# Substitutions in a minibinder against a Pseudomonas oxidoreductase

The target is an oxidoreductase from Pseudomonas, possibly a single domain of it.

Target sequence: MPHSTMTFQDTVRPGSSSDGCSSVERCFADFQIDERSLLEILVTADGGHSDYMSGFVSGYPEQNLRFAESLLRCDQPEAEPYRVLIYICPECGDIGCGAYSVQIRRFCGEIIWEAFAYENGYEEPRVIPGVGPFVFSSAPYVRTVKATFEI

Starting binder sequence: GPSREDLERLIRKQRHRLYYLRRHFRRFARKVRGNPGGHRRQIERYERRLRLNFERFEREIRRFRSPLARRYYEEEYRLYLEILREIRELAQ

All structures and outcomes here are computed predictions, and none is measured in an experiment.

## Arg23His/Asn53Ser

What happens when the starting binder takes Arg23His in helix 1 and Asn53Ser in helix 2?

Result: Predicted affinity increases, and this mutant becomes the working design. Arg23 lies against target His49 and forms a salt bridge with Asp51, whereas His23 hydrogen-bonds to target Ser18 and Asp19. Binder His24 switches its hydrogen bond from target Asp46 to Asp51, and Ser53 touches target Tyr122 without the hydrogen bond of Asn53. The rearrangement around Asp51 may help, but neither substitution can be credited alone.

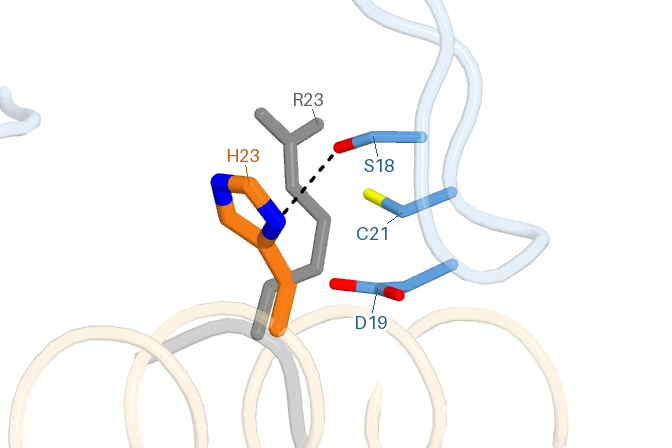
Arg23His near target Ser18, Asp19 and Cys21, with the old binder laid onto the new pose, the old side chain gray, the new one orange and target residues blue. In every panel, a dashed line is a polar contact in that particular model; a bond that most other predictions lack is treated as absent in the text.

## Gln42Leu/Arg45Asp

How does the working design respond to Gln42Leu/Arg45Asp, both in helix 2?

Result: The mutant scores about level with it and is not kept. Either residue at position 42 only grazes the target near Gly47. Asp45 gives up the arginine's salt bridge and backbone hydrogen bond to target Asp46, but also removes a positive charge from beside target Arg126. The loss and the relief may cancel.

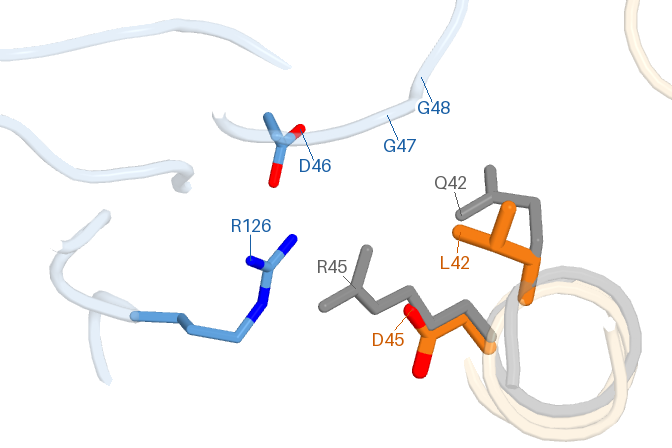
Arg45Asp and Gln42Leu with target Asp46, Gly47, Gly48 and Arg126.

## His23Phe/Arg26Met/Gln42Arg

What comes of pairing His23Phe/Arg26Met in helix 1 with Gln42Arg in helix 2?

Result: This is a poorer predicted binder and is set aside. Phe23 rests on target Cys21 in place of the hydrogen bonds to Ser18 and Asp19, and Met26 loses the salt bridge to target Asp19. Arg42 gains a hydrogen bond to the backbone of target Gly47. Leaving an aspartate without its polar partners plausibly outweighs that gain.

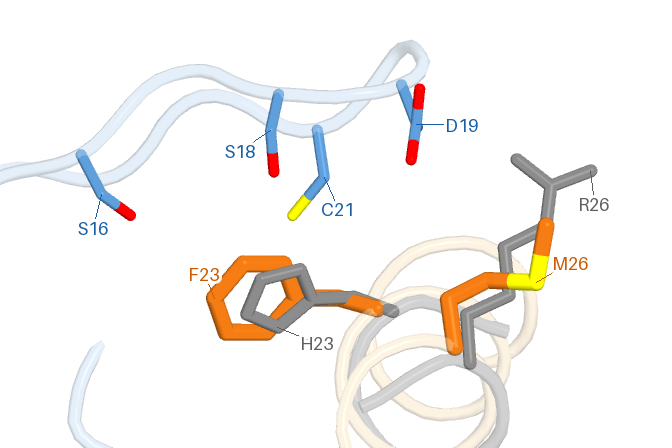
His23Phe and Arg26Met with target Ser16, Ser18, Asp19 and Cys21.

## Arg56Ser

What does shortening a helix 2 side chain through Arg56Ser do?

Result: The predicted effect is positive, and Ser56 joins the working design. Both arginine and serine sit against target Tyr122, so the contacts do not explain the gain. One possibility is that a long, charged side chain is costly to hold beside this ring when it has no salt bridge to make.

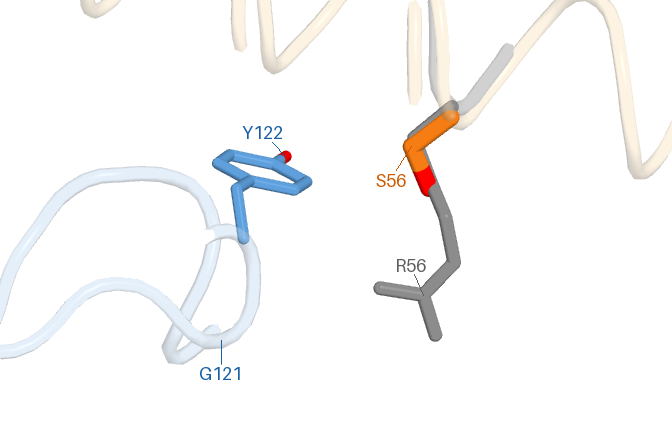
Arg56Ser beside target Gly121 and Tyr122.

## His24Ile

How does His24Ile, a hydrophobic substitution in helix 1, fare?

Result: It scores below the working design, so His24 stays. The histidine touches target His49 and Asp51 and hydrogen-bonds to the aspartate. Isoleucine has no polar side-chain atoms and keeps only the His49 contact. The lost link to Asp51 is a likely cause, although binder Tyr20 gains a hydrogen bond to that residue.

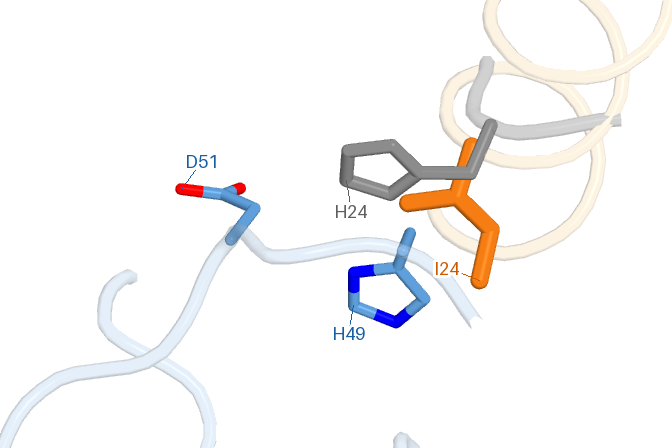
His24Ile with target His49 and Asp51.

## His24Glu/Leu52Ile

What follows from His24Glu in helix 1 together with Leu52Ile in helix 2?

Result: Predicted affinity decreases sharply, and the pair is dropped. In the working design, His24 bonds to target Asp51 and Leu52 lies against target Tyr122 and Glu123. The mutant cannot be placed reliably on the target, so its contacts are unknown. Repulsion between Glu24 and Asp51 is a reasonable guess, though Ile52 may contribute.

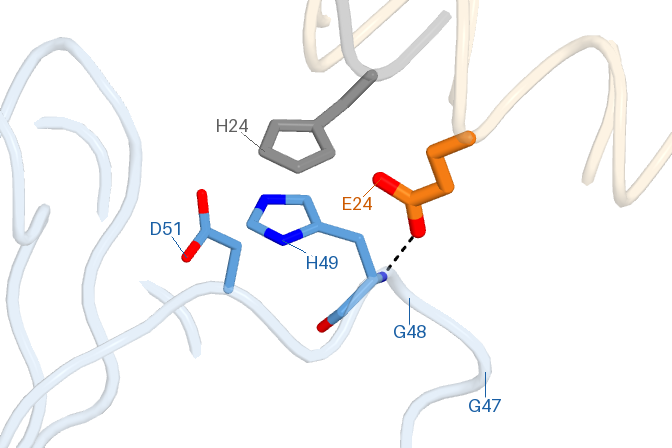
His24Glu with target Gly47, Gly48, His49 and Asp51.

## His24Ser

What if His24Ser puts a small polar residue at this helix 1 position?

Result: The mutant is a much poorer predicted binder and is discarded. Ser24 still touches target His49 but loses all contact with Asp51. Its hydroxyl could donate a hydrogen bond, yet probably cannot reach the aspartate, which suggests that polarity alone is not enough.

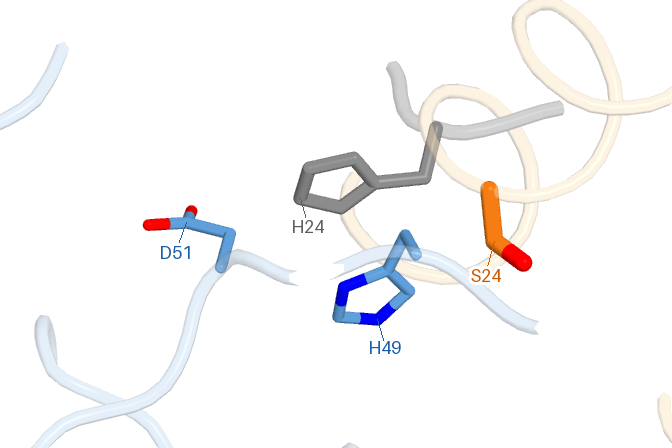
His24Ser beside target His49 and Asp51.

## Tyr20Arg

What is the effect of exchanging a ring for a positive charge with Tyr20Arg in helix 1?

Result: Predicted affinity is essentially unchanged, and the working design keeps Tyr20. Tyrosine lies across target His49, Asp51, Cys89, Pro90 and Cys97 and bonds to the Asp51 backbone. Arginine forms a salt bridge with Asp51 and touches Glu91 and Cys97. That attraction may be offset by the nearby positive charge of target Arg13 and by binder His24 losing its hydrogen bond to Asp51.

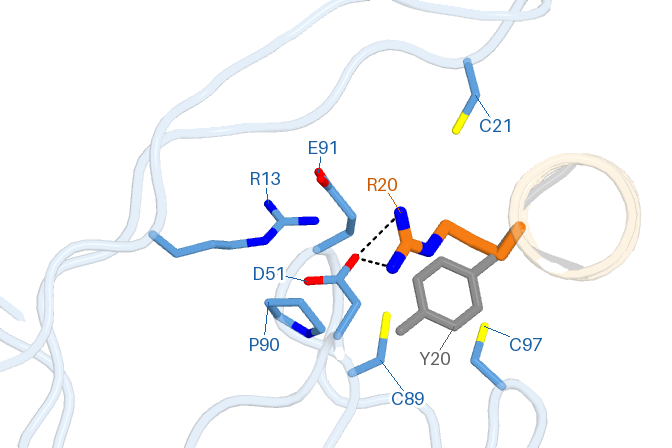
Tyr20Arg among target Arg13, Asp51, Cys89, Pro90, Glu91 and Cys97.

## His24Arg

How does a long, basic side chain do in helix 1 as His24Arg?

Result: The predicted effect is negative, and histidine is retained. Arg24 touches both target His49 and Asp51, but makes neither a hydrogen bond nor a salt bridge with the aspartate. The geometry of the donor seems to matter more here than a complementary charge.

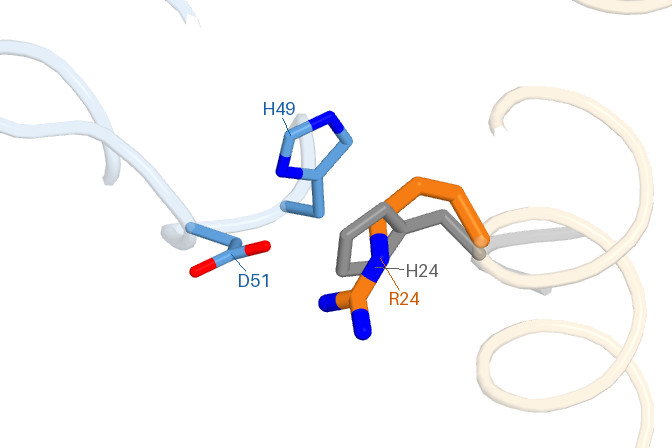
His24Arg with target His49 and Asp51.

## His23Phe/Ser53Ile

What happens when His23Phe/Ser53Ile adds a hydrophobic residue to helices 1 and 2?

Result: The mutant scores below the working design and is not adopted. His23 has no stable target contact at this stage, and Phe23 finds target Cys21. Ser53 now hydrogen-bonds to target Tyr122, whereas Ile53 only leans on it. Either that lost bond or a poorly suited phenylalanine could be responsible.

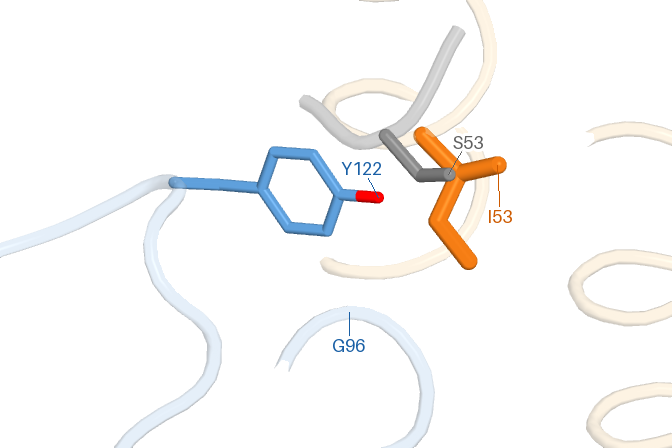
Ser53Ile with target Gly96 and Tyr122.

## Arg17Lys/His23Arg/His24Ile

Where does Arg17Lys/His23Arg/His24Ile, all in helix 1, leave the design?

Result: Predicted affinity decreases, and nothing is carried forward. Lys17 preserves the salt bridge to target Asp94 and the hydrogen bond to Tyr122, with less packing. Arg23 pairs with target Glu91 but approaches the like charge of Arg13. Ile24 again loses target Asp51, and since His24Ile is unfavorable alone, it may account for the decline.

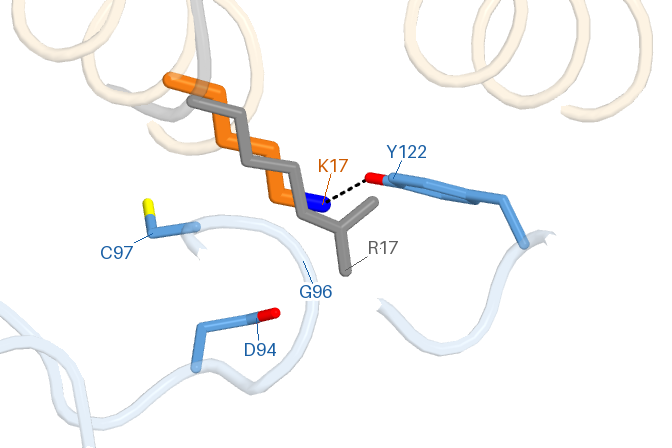
Arg17Lys with target Asp94, Gly96, Cys97 and Tyr122.

## Arg45Glu/Arg49Lys/Ser53Leu

How does the helix 2 combination Arg45Glu/Arg49Lys/Ser53Leu compare?

Result: It is a poorer predicted binder, so the working design stands. Glu45 loses the arginine's bonds to target Asp46 and only brushes Arg126. Lys49 behaves like the arginine it replaces, touching target Tyr118 near the positive Arg126. Leu53 contacts target Tyr122 without a hydrogen bond. The lost polar links may add up, but their shares cannot be separated.

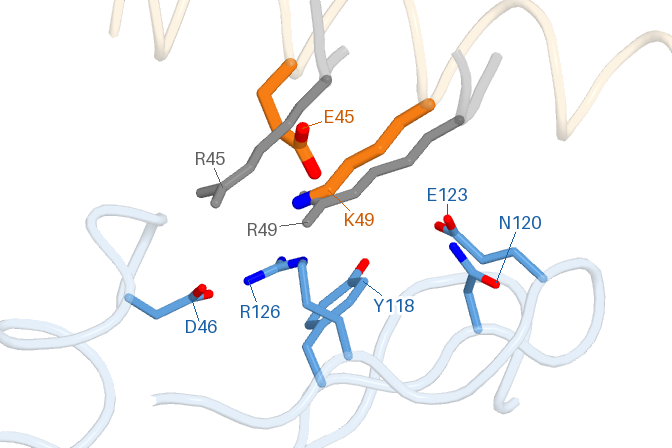
Arg49Lys and Arg45Glu with target Asp46, Tyr118, Asn120, Glu123 and Arg126.

## Arg49Tyr

What does a large aromatic ring do in helix 2 as Arg49Tyr?

Result: The predicted effect is strongly negative, and the substitution is rejected. Arg49 rests on target Tyr118, while Tyr49 meets target Gly96 and Tyr122 and the binder docks differently. The rigid ring may not fit the original arrangement, a cost that would outweigh removing a positive charge near target Arg126.

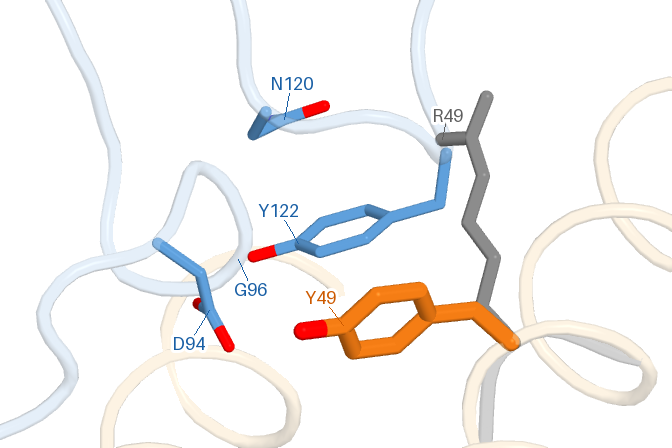
Arg49Tyr with target Asp94, Gly96, Asn120 and Tyr122, the old binder laid onto the new pose.

## His24Ala/Tyr46His

What results from His24Ala in helix 1 with Tyr46His in helix 2?

Result: This mutant scores far below the working design and is left behind. Ala24 keeps its contact with target His49 but loses Asp51, and the binder shifts, with its Arg49 gaining a salt bridge to target Asp46. Position 46 only skims target His49 before and after, so the loss of His24 is the likelier cause.

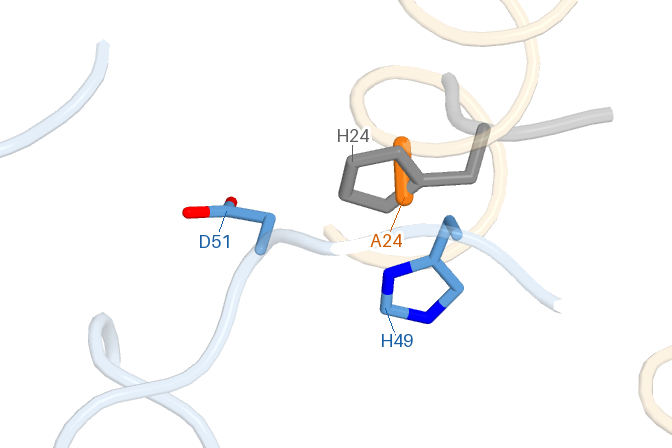
His24Ala beside target His49 and Asp51.

## Lys13His/His24Met/Arg45Asn

How do Lys13His/His24Met in helix 1 and Arg45Asn in helix 2 act together?

Result: Predicted affinity decreases steeply, and none is kept. The original residues all engage target aspartates: Lys13 touches Asp94, His24 bonds to Asp51 and Arg45 pairs with Asp46. The mutant's placement is too uncertain to show new contacts. The decline fits the sensitivity of position 24 without isolating methionine.

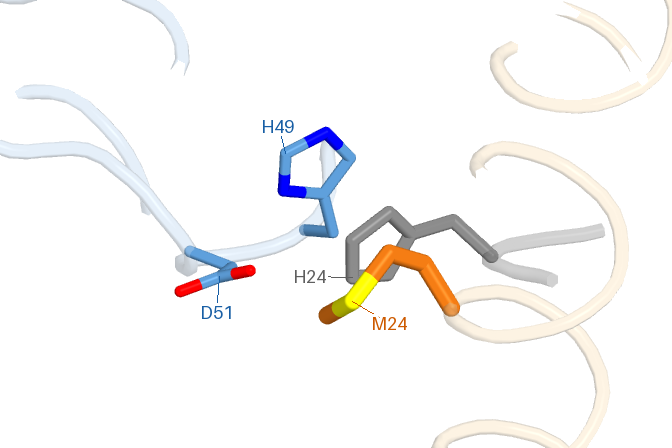
His24Met with target His49 and Asp51.

## Arg49Ile/Ser53Ile

What if Arg49Ile/Ser53Ile makes helix 2 more hydrophobic?

Result: The predicted effect is about neutral, and the working design is unchanged. Ile49 maintains the contact with target Tyr118 without putting a positive charge near Arg126. Ile53 touches target Tyr122 but lacks the serine's hydrogen bond. A gain and a loss may balance, or both substitutions may simply be tolerated.

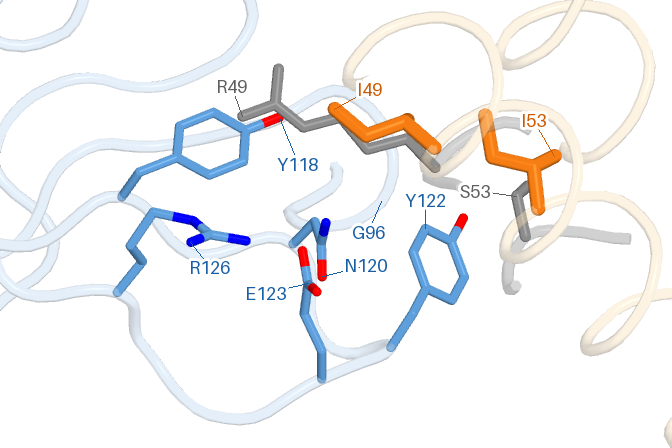
Arg49Ile and Ser53Ile with target Gly96, Tyr118, Tyr122 and Arg126.

## Arg17Lys/Tyr20Arg/Arg49His

What comes of Arg17Lys/Tyr20Arg in helix 1 combined with Arg49His in helix 2?

Result: The mutant is a better predicted binder and becomes the working design. Lys17 retains the bonds to target Asp94 and Tyr122. Arg20, though close to target Arg13, keeps the tyrosine's hydrogen bond to the Asp51 backbone and adds a salt bridge, this time with the bond from binder His24 intact.

Where Arg49 sits on target Tyr118 near Arg126, binder His49 hydrogen-bonds to Tyr118 and the Gly96 backbone and nestles against Asn120 and Tyr122. A compact ring that can donate and accept hydrogen bonds appears to suit this site. Tyr20Arg alone is neutral, which points toward the histidine, but the gain belongs to the combination.

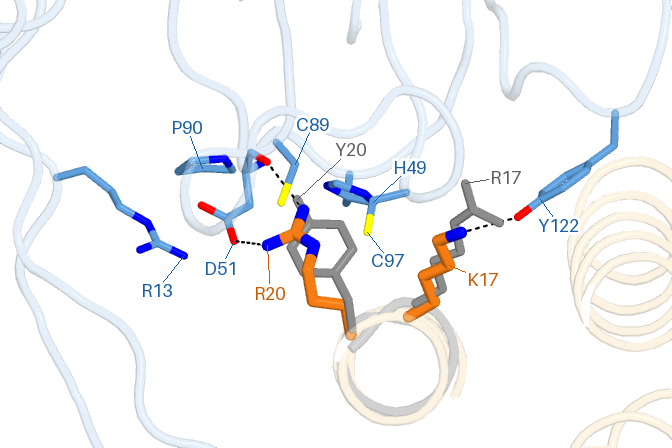
Tyr20Arg and Arg17Lys with target Arg13, Asp51, Cys89, Cys97 and Tyr122.

## Arg45Gln/His49Arg

What happens in helix 2 when Arg45Gln accompanies the reversal His49Arg?

Result: The mutant scores far below the working design and is not kept. Gln45 loses the bonds to target Asp46 and scarcely reaches Arg126. Arg49 gives up the hydrogen bonds to target Gly96 and Tyr118 and again lies near Arg126. This supports a role for binder His49, although the loss at position 45 may share the blame.

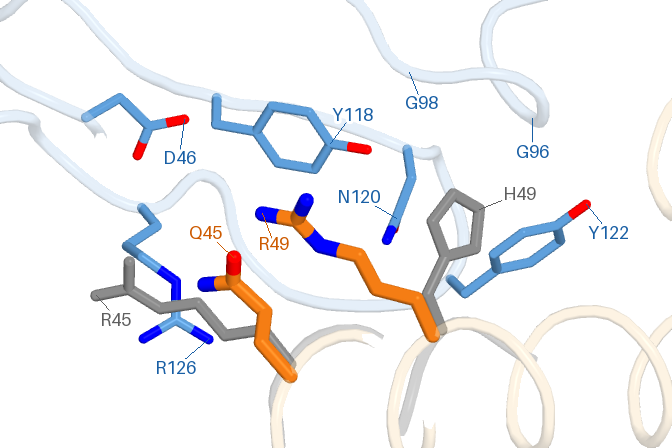
His49Arg and Arg45Gln with target Asp46, Gly96, Tyr118, Asn120, Tyr122 and Arg126.

## Arg17Lys/Tyr20Arg/Arg23His/Arg49His/Asn53Ser/Arg56Ser

The best design overall carries these six substitutions. It scores far above the starting binder, and its interface is predicted with confidence.

Final binder sequence: GPSREDLERLIRKQRHKLYRLRHHFRRFARKVRGNPGGHRRQIERYERHLRLSFESFEREIRRFRSPLARRYYEEEYRLYLEILREIRELAQ

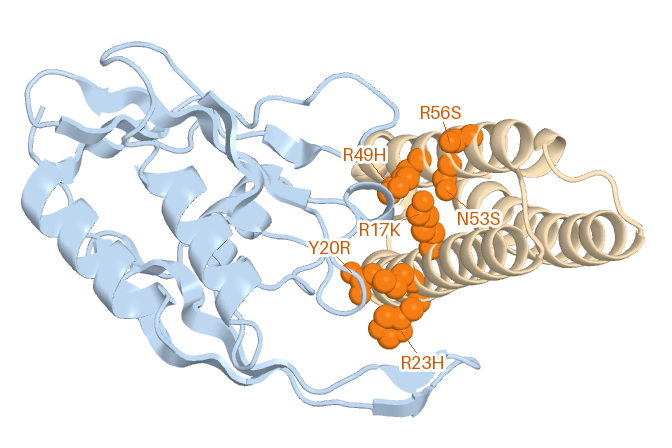
The whole final complex, with the target pale blue, the binder pale orange and side chains that differ from the start as orange spheres.

## What does this target want from a binder?

On helix 1, the predictions favor hydrogen-bond donors and positive charges directed at the target's aspartates. The clearest preference is for binder His24, which touches target His49 and bonds to Asp51. Every mutant that replaces it scores lower. Position 20 can engage Asp51 and Cys97 as tyrosine or arginine, and position 17 can link target Asp94 and Tyr122 as arginine or lysine. Binder Arg26 pairs with target Asp19.

On helix 2, the predictions favor compact polar residues around target Tyr118 and Tyr122: histidine at 49 and serine at 53 and 56, with only Ser56 tested alone. Binder Leu52 adds packing against Tyr122, while Arg45 and Arg48 pair with target Asp46 and Glu123, though one mutant loses Arg45 at no net cost.

The predictions argue against replacing His24 and against tyrosine at binder position 49. More tentatively, since the evidence comes from combined substitutions, they disfavor phenylalanine at 23 and removing several polar contacts at once.